Mutating a nanobody against a Flavobacteriaceae DUF3768 protein

The target is a DUF3768 domain-containing protein from Flavobacteriaceae, and the sequence used may cover just one domain. The site is largely helical, with contributions from strands and loops, and mixes hydrophobic side chains with polar and charged ones.

Target sequence: MNYNTKLLAEQNDMFRKHIGMLEADTIEVKGKYCMTQGVANLTNFQKLDTLIKLWEYNDFSVEEDVYNEHSFGRITLDENKQDILWKIDYFDTNYEYGSEDPSNLNITRRVLTVMLPSEY

Starting nanobody: QVQLVESGGGLVQAGGSLRLSCAASGFTFSGLDMAWFRRAPGKEREFVAAIDGGEDRQFYTDSVKGRFTISRDHAKNTVSLQMNSLRPEDTAVYYCATIYDDSYSAYWGQGTRVTVSA

Folding the sequences together gives this model.
């Protein structure tokens, strides 16, 4: 069973590029953005660096993005070489179970989590 | 009420310069990370530049490095974007925004239009 990987990657890119932003009614890819305690404890400069690298992220060669749907990545902060991981998980509209069809935005909600490697 | 107001947009010929300004009311920029974004017709909004709230350290997207400069005036509570060597592909509506703070909210302005003619 193949998902439309290109469509998923486009949807995931749209979702990731809006982390940290308030949009009144324009983003069609719905979900939540979460940071782990390790990421929350970073300095404000490191958090800004993280957001910028998420907004501009285009290195989808990592092994963990197995299906090339742009749902996982690794960022390395310049200041201290700290690795940061991010991933997108697909849920139903109640965030209770996995989505039955992730590219179907009517039944899918995303959670993008930003975490330290030790929290993966 | 919190507001961000962008100004300084206009029509300019390629190679020219504009200075955009972002003024805050209802809050102080001090200690906040601020950014400029732009949206060209028919395209997604993209990151342009950011300035760190702590030490005013600067970040730029690659296409504007060396041409644009972001700065903050703490006394006037403003953030500016000096845009030099403008190109037609810089044509867009430019927005300033606060970046992710303890309240997990970002505030946006209405945008200011920049048009760069060939």
């Amino acid at each position: 069973m193949n998902y439309n990987t290109k469509l998923l990657a486009e949807q995931n890119d749209m979702f990731r590029k809006h982390i940290g932003m308030l949009e009144a009614d324009t983003i069609e890819v719905k979900g939540k953005y979460c940071m782990t305690q390790g990421v929350a404890n970073l300095t404000n400069f490191q958090k800004l660096d993280t957001l910028i690298k998420l907004w501009e992220y285009n290195d989808f060669s990592v092994e963990e993005d197995v299906y090339n749907e742009h749902s996982f990545g690794r960022i390395t902060l310049d200041e201290n070489k700290q690795d940061i991981l991010w991933k997108i998980d697909y849920f139903d509209t109640n965030y209770e179970y996995g989505s039955e069809d992730p590219s179907n935005l009517n039944i899918t909600r995303r959670v993008l989590t930003v975490m330290l490697p030790s929290e993966y | 009420q919190v507001q961000l107001v962008e100004s300084g947009g206009g029509l300019v010929q390629a190679g020219g310069s504009l200075r955009l300004s972002c003024a805050a009311s209802g809050f102080t920029f001090s200690g906040l990370d601020m950014a400029w974004f732009r949206r060209a017709p028919g395209k997604e909004r993209e990151f342009v530049a950011a300035i760190d709230g702590g030490e005013d350290r600067q970040f730029y997207t690659d296409s504007v490095k060396g041409r644009f400069t972001i700065s903050r005036d703490h006394a006037k509570n403003t953030v500016s974007l000096q845009m030099n060597s403008l190109r037609p592909e810089d044509t867009a509506v430019y927005y300033c925004a606060t970046i992710y703070d303890d309240s997990y909210s970002a505030y946006w302005g209405q945008g200011t239009r920049v048009t760069v003619s060939a």

Every structure and outcome here is computed, and none is measured. Residues are numbered sequentially along each chain, not by an antibody scheme. All mutations are in the nanobody, and each variant is compared with the parent, the best design up to that point.

1. Q: What does A50F, in CDR2, do to the starting design?

A: Computed binding goes down, so alanine stays. It only grazes the target's L48 and I52, and with phenylalanine the model cannot place the nanobody reliably. The ring may be too large for the space.

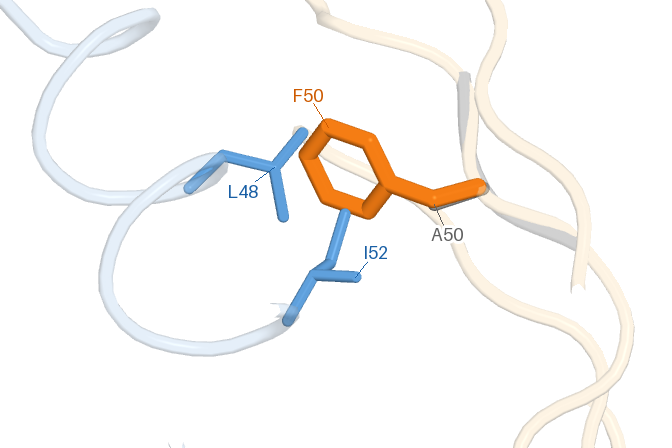
A50F laid onto the parent's pose, with the old side chain gray, the new one orange, and target L48 and I52 blue. In every panel, a dashed line is a polar contact in that particular model; the description keeps to bonds found in a majority of the models.

2. Q: How does R57W, also in CDR2, fare?

A: It comes out about level in the prediction and is not kept. Arginine rests against the target's F45 and forms a salt bridge with its E79. Tryptophan retains only the F45 contact, which suggests that the bridge is dispensable.

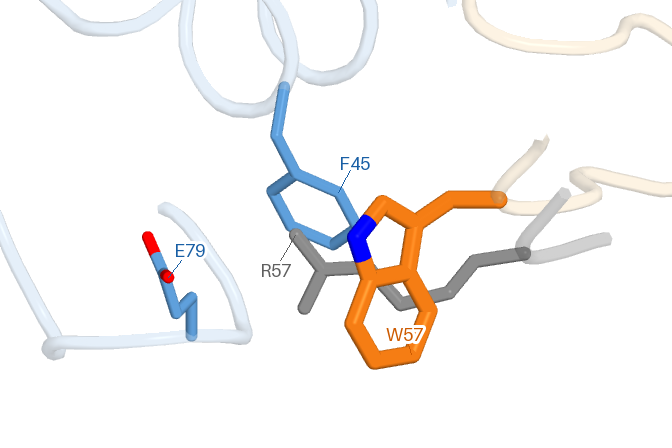
R57W beside target F45 and E79.

3. Q: What follows from adding a hydroxyl in CDR3 with A106S?

A: The variant comes out ahead in the prediction and becomes the parent. Alanine merely brushes target L22, whereas serine lies against M21 and L22 and hydrogen-bonds to the backbone of G20 and L22. Pairing with those backbone groups probably explains the gain.

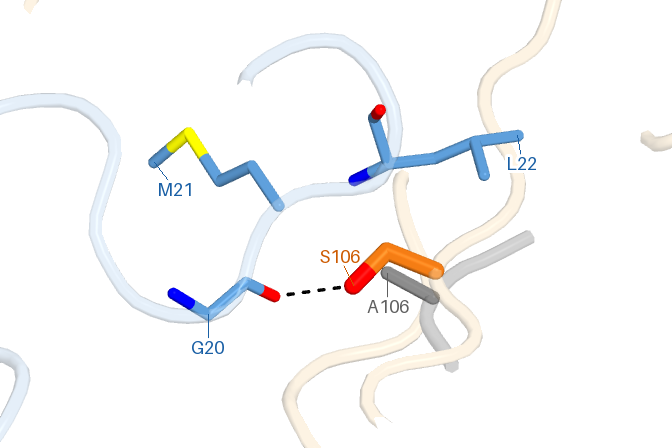
A106S with target G20, M21 and L22.

4. Q: What if R57G is combined with S106R?

A: Computed binding hardly moves, and the parent stands. Glycine gives up the bridge to target E79 and most contact with F45, while the new arginine touches target L22 without serine's hydrogen bonds. The contacts do not explain why these losses are tolerated.

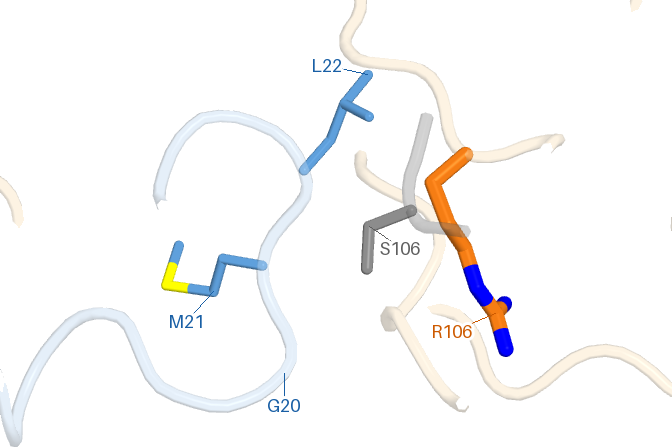
S106R near target G20, M21 and L22.

5. Q: What comes of reversing a charge in CDR1 with D33K?

A: This variant is less likely to bind, by the model, and is dropped. Lysine keeps aspartate's contact with target L48 and also reaches N44. Its length or positive charge may be unwelcome on a helix that carries the target's K47.

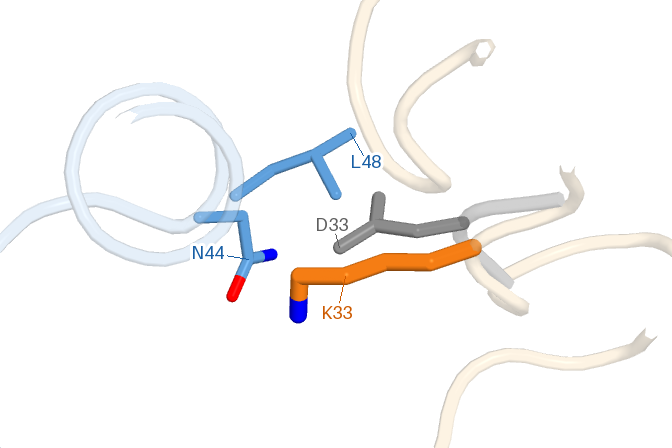
D33K next to target N44 and L48.

6. Q: How do R57F and the CDR3 mutation I99L perform together?

A: They come out behind in the prediction, and neither is kept. Phenylalanine holds on to target F45 but not E79, and leucine to target W55 but not L48. Since position 57 has tolerated another aromatic residue, leucine's different branching is the likelier cause, though it is not isolated.

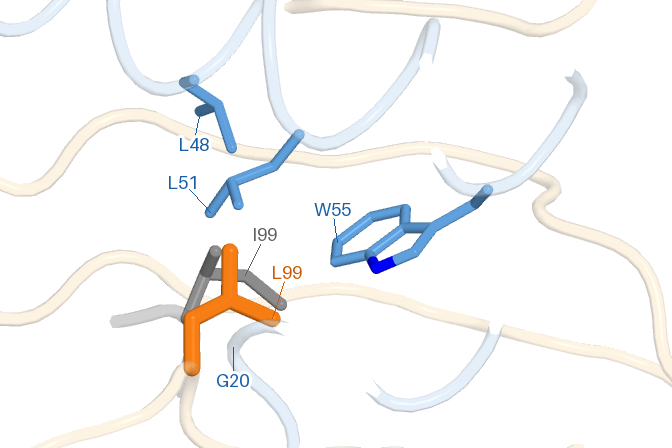
I99L among target G20, L48, L51 and W55.

7. Q: What happens when R57W is paired with F59N in CDR2?

A: Computed binding goes down sharply, so the parent remains. The nanobody's F59 spans target F45, L48, D49 and I52, but asparagine reaches only I52. Tryptophan spreads over that same patch without rescuing the variant. As R57W alone was neutral in an earlier parent, losing the phenyl ring probably does the damage.

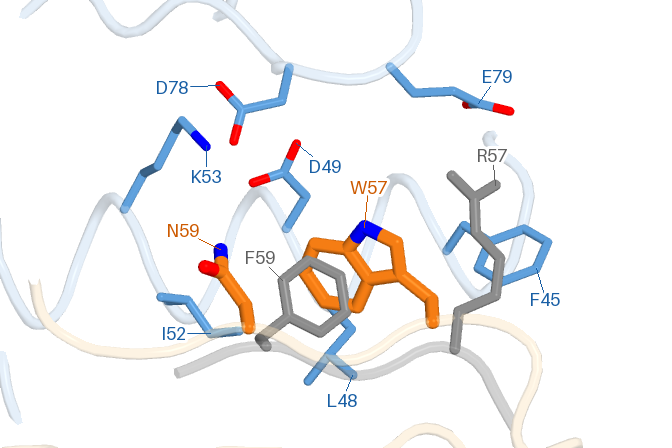
R57W and F59N with target residues including F45, L48, D49 and I52.

8. Q: Does lengthening a CDR2 side chain with D52E matter?

A: Computed binding goes up, and the mutation is carried forward. Aspartate only skims target N44, F45 and L48. Glutamate hydrogen-bonds to N44 and leans on F45. The charge is the same, so the extra reach seems to be what counts.

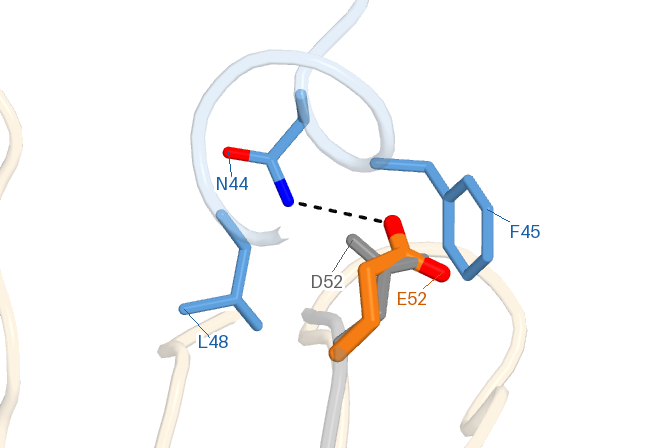
D52E beside target N44, F45 and L48.

9. Q: What is the effect of Y104I with Y107K, both in CDR3?

A: The prediction is about the same, and neither is adopted. In this pose, tyrosine and isoleucine at 104 scarcely reach target L22, and neither residue at 107 makes a lasting contact. There appears to be little interface here to change.

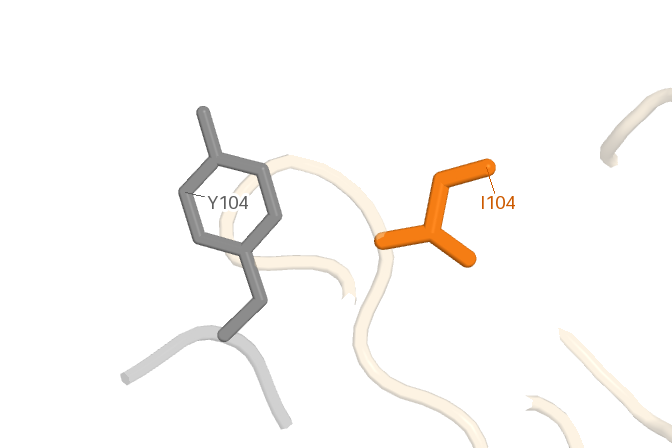
Y104I, with the parent laid onto the new pose and no target residue close enough to draw.

10. Q: Where does I99L with S106M leave the design?

A: It comes out far behind in the prediction and is discarded. The pose shifts: methionine lacks serine's hydrogen bond to target G20 and settles on W55, which position 99 no longer covers. The nanobody's D33 and E52 lose their hydrogen bonds to target N44, although its Y104 gains contacts. Neither mutation can be blamed alone.

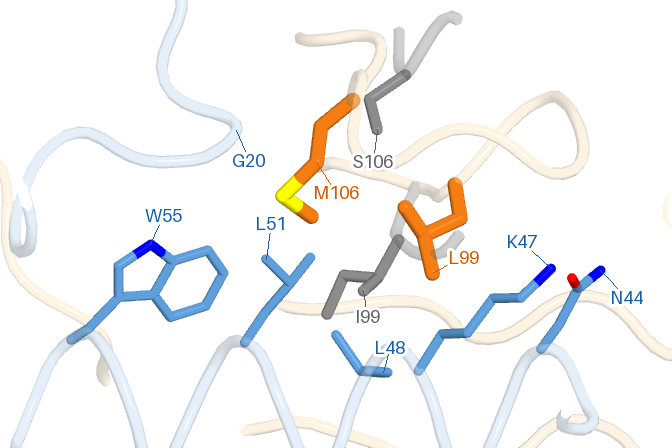
S106M and I99L, with the parent laid onto the new pose, near target G20, N44, L48 and W55.

11. Q: How does the model respond to D33N in CDR1 plus D101V in CDR3?

A: Computed binding goes up by a large margin, making this the parent. Asparagine preserves aspartate's hydrogen bond to target N44 and its contact with L48. At 101, an aspartate that hardly met target K47 becomes a valine nestled against K47, L48 and L51. Covering that hydrophobic surface is a plausible source of the gain, but removing the charge at 33 may contribute too.

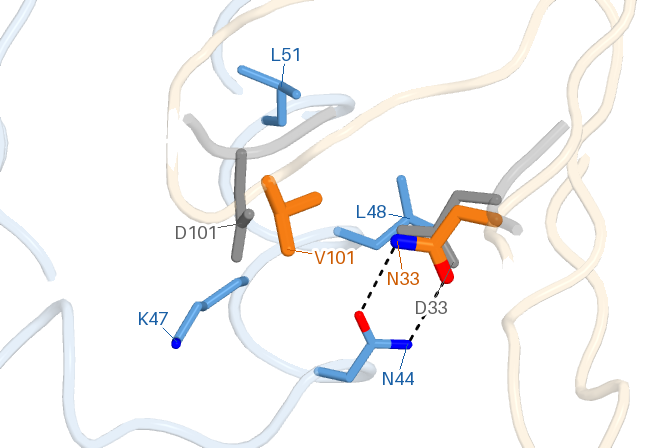
D101V and D33N with target N44, K47, L48 and L51.

12. Q: What does D102S, in CDR3, change?

A: Very little in the prediction, so aspartate stays. Its salt bridge with target K47 becomes a hydrogen bond from serine, which apparently serves about as well.

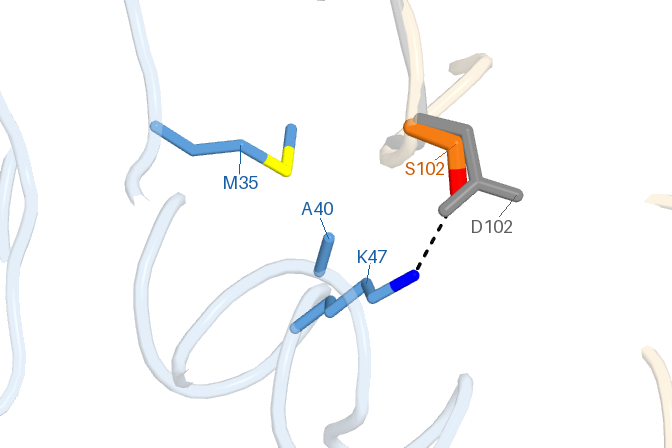
D102S near target M35, A40 and K47.

13. Q: What about E52D together with Y104P?

A: The pair is less likely to bind, by the model, and is set aside. In the present parent, Y104 sits among target I19, Y33, C34, M35, L51 and V114, of which proline keeps only I19 and L51, while adding G20. The shorter acid at 52 also loses target N44 and L48. Both losses could matter.

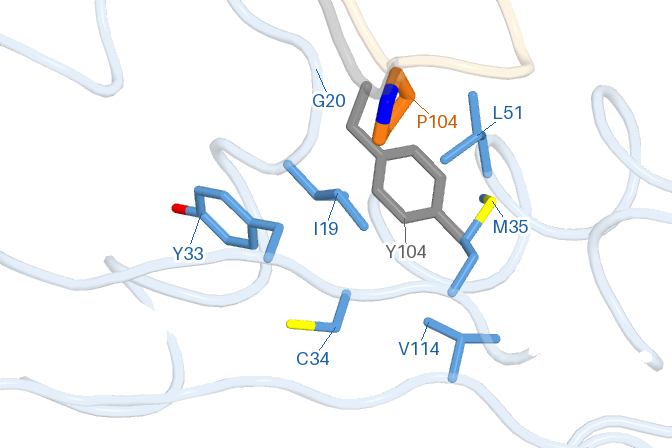
Y104P among target I19, G20, Y33, C34, M35, L51 and V114.

14. Q: How does G31N, in CDR1, compare with the parent?

A: The two are roughly tied in the prediction, and glycine remains. Neither residue engages the target consistently. A new hydrogen bond from the nanobody's G53 backbone to target N44 brings no evident benefit.

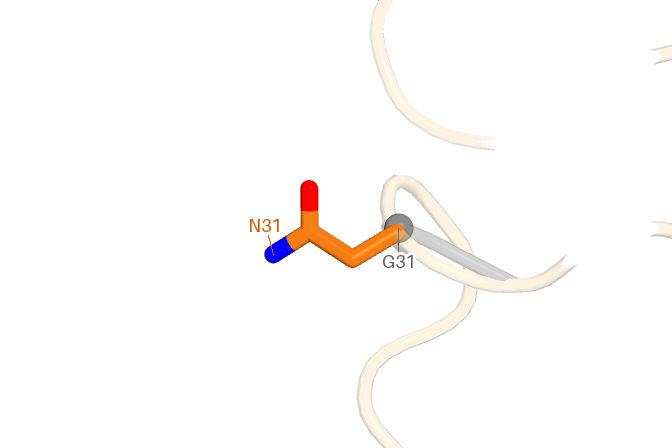
G31N, with no target residue near enough to be drawn.

15. Q: What results from S105D and S106T, side by side in CDR3?

A: Computed binding goes down, so both serines stay. Threonine still hydrogen-bonds to the target's G20 backbone but loses the bonds that S106 now makes to target E23. Aspartate at 105, a position with only glancing contact, may also repel E23. The two effects cannot be separated.

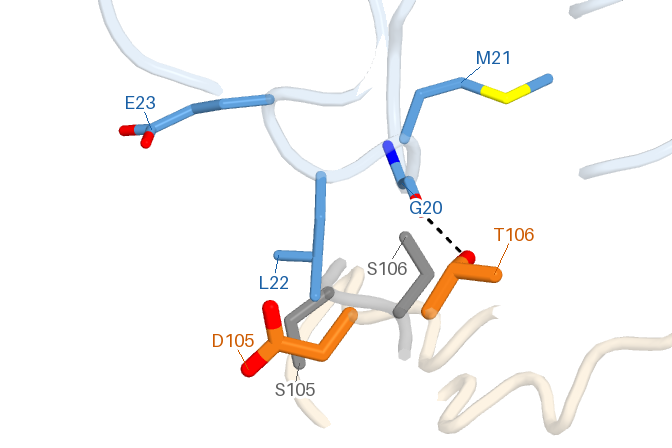
S106T and S105D along target G20, M21, L22 and E23.

16. Q: What does Y104V do by itself?

A: It comes out behind in the prediction, and tyrosine is retained. Valine reaches target I19 but leaves Y33, C34, M35, L51 and V114 uncovered. This largely hydrophobic pocket seems to need a big side chain. Isoleucine was probably tolerated earlier because position 104 then lay outside the pocket.

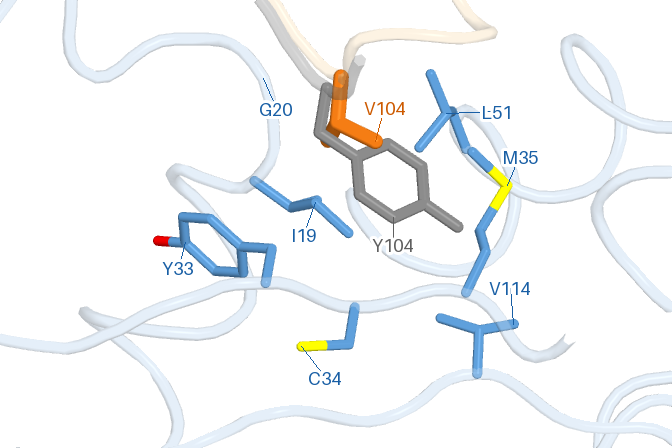
Y104V with target I19, G20, Y33, C34, M35, L51 and V114.

17. Q: How does D102I turn out?

A: The variant is about as likely to bind, by the model, and the parent is kept. Isoleucine lies along target K47 instead of forming a salt bridge with it. Together with the serine variant, this suggests that position 102 does not need its charge.

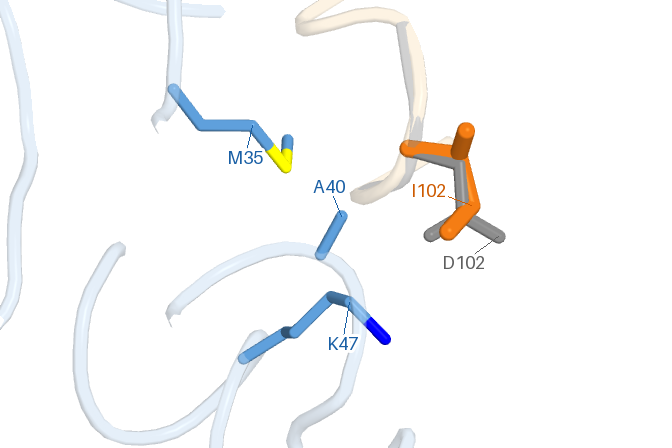
D102I near target M35, A40 and K47.

The best design overall is variant 11, which carries D33N, D52E, D101V and A106S. It comes out far ahead of the start in the prediction, and its interface is modelled with confidence.

Final nanobody: QVQLVESGGGLVQAGGSLRLSCAASGFTFSGLNMAWFRRAPGKEREFVAAIEGGEDRQFYTDSVKGRFTISRDHAKNTVSLQMNSLRPEDTAVYYCATIYVDSYSSYWGQGTRVTVSA

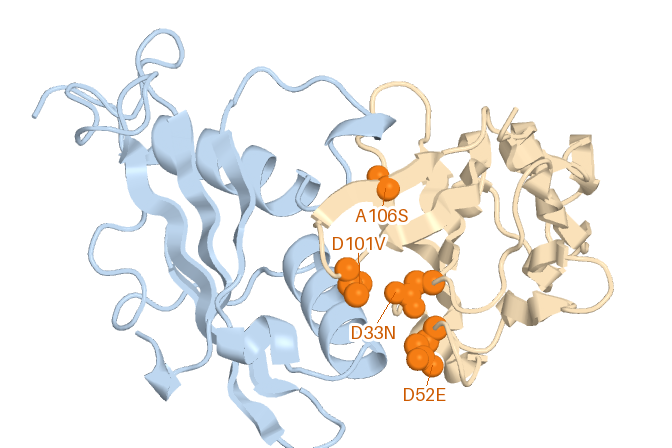
The final complex, with the target pale blue, the nanobody pale orange, and side chains that differ from the start as orange spheres.

What the predictions favor against this target is hydrophobic cover for the helix running from its F45 to its W55. The nanobody supplies this with an aromatic ring at 59 and beta-branched side chains at 99 and 101, supported by its framework residues F37 and F47. In the final pose, a large side chain such as tyrosine at 104 is also preferred, filling the pocket around target M35.

The favored polar residues have the reach to meet particular partners. Glutamate at 52 and asparagine at 33 hydrogen-bond to target N44, and serine at 106 to target G20 and E23, although arginine at 106 was tolerated in one earlier pairing. The salt bridges from nanobody positions 57 and 102 appear optional, and positions 31 and 107 accept the mutations tried.

The predictions argue against phenylalanine at nanobody position 50, lysine at 33, and shorter side chains at 52 or 104. On the less direct evidence of paired mutations, they also discourage asparagine at 59, leucine at 99, aspartate at 105, and methionine or threonine at 106.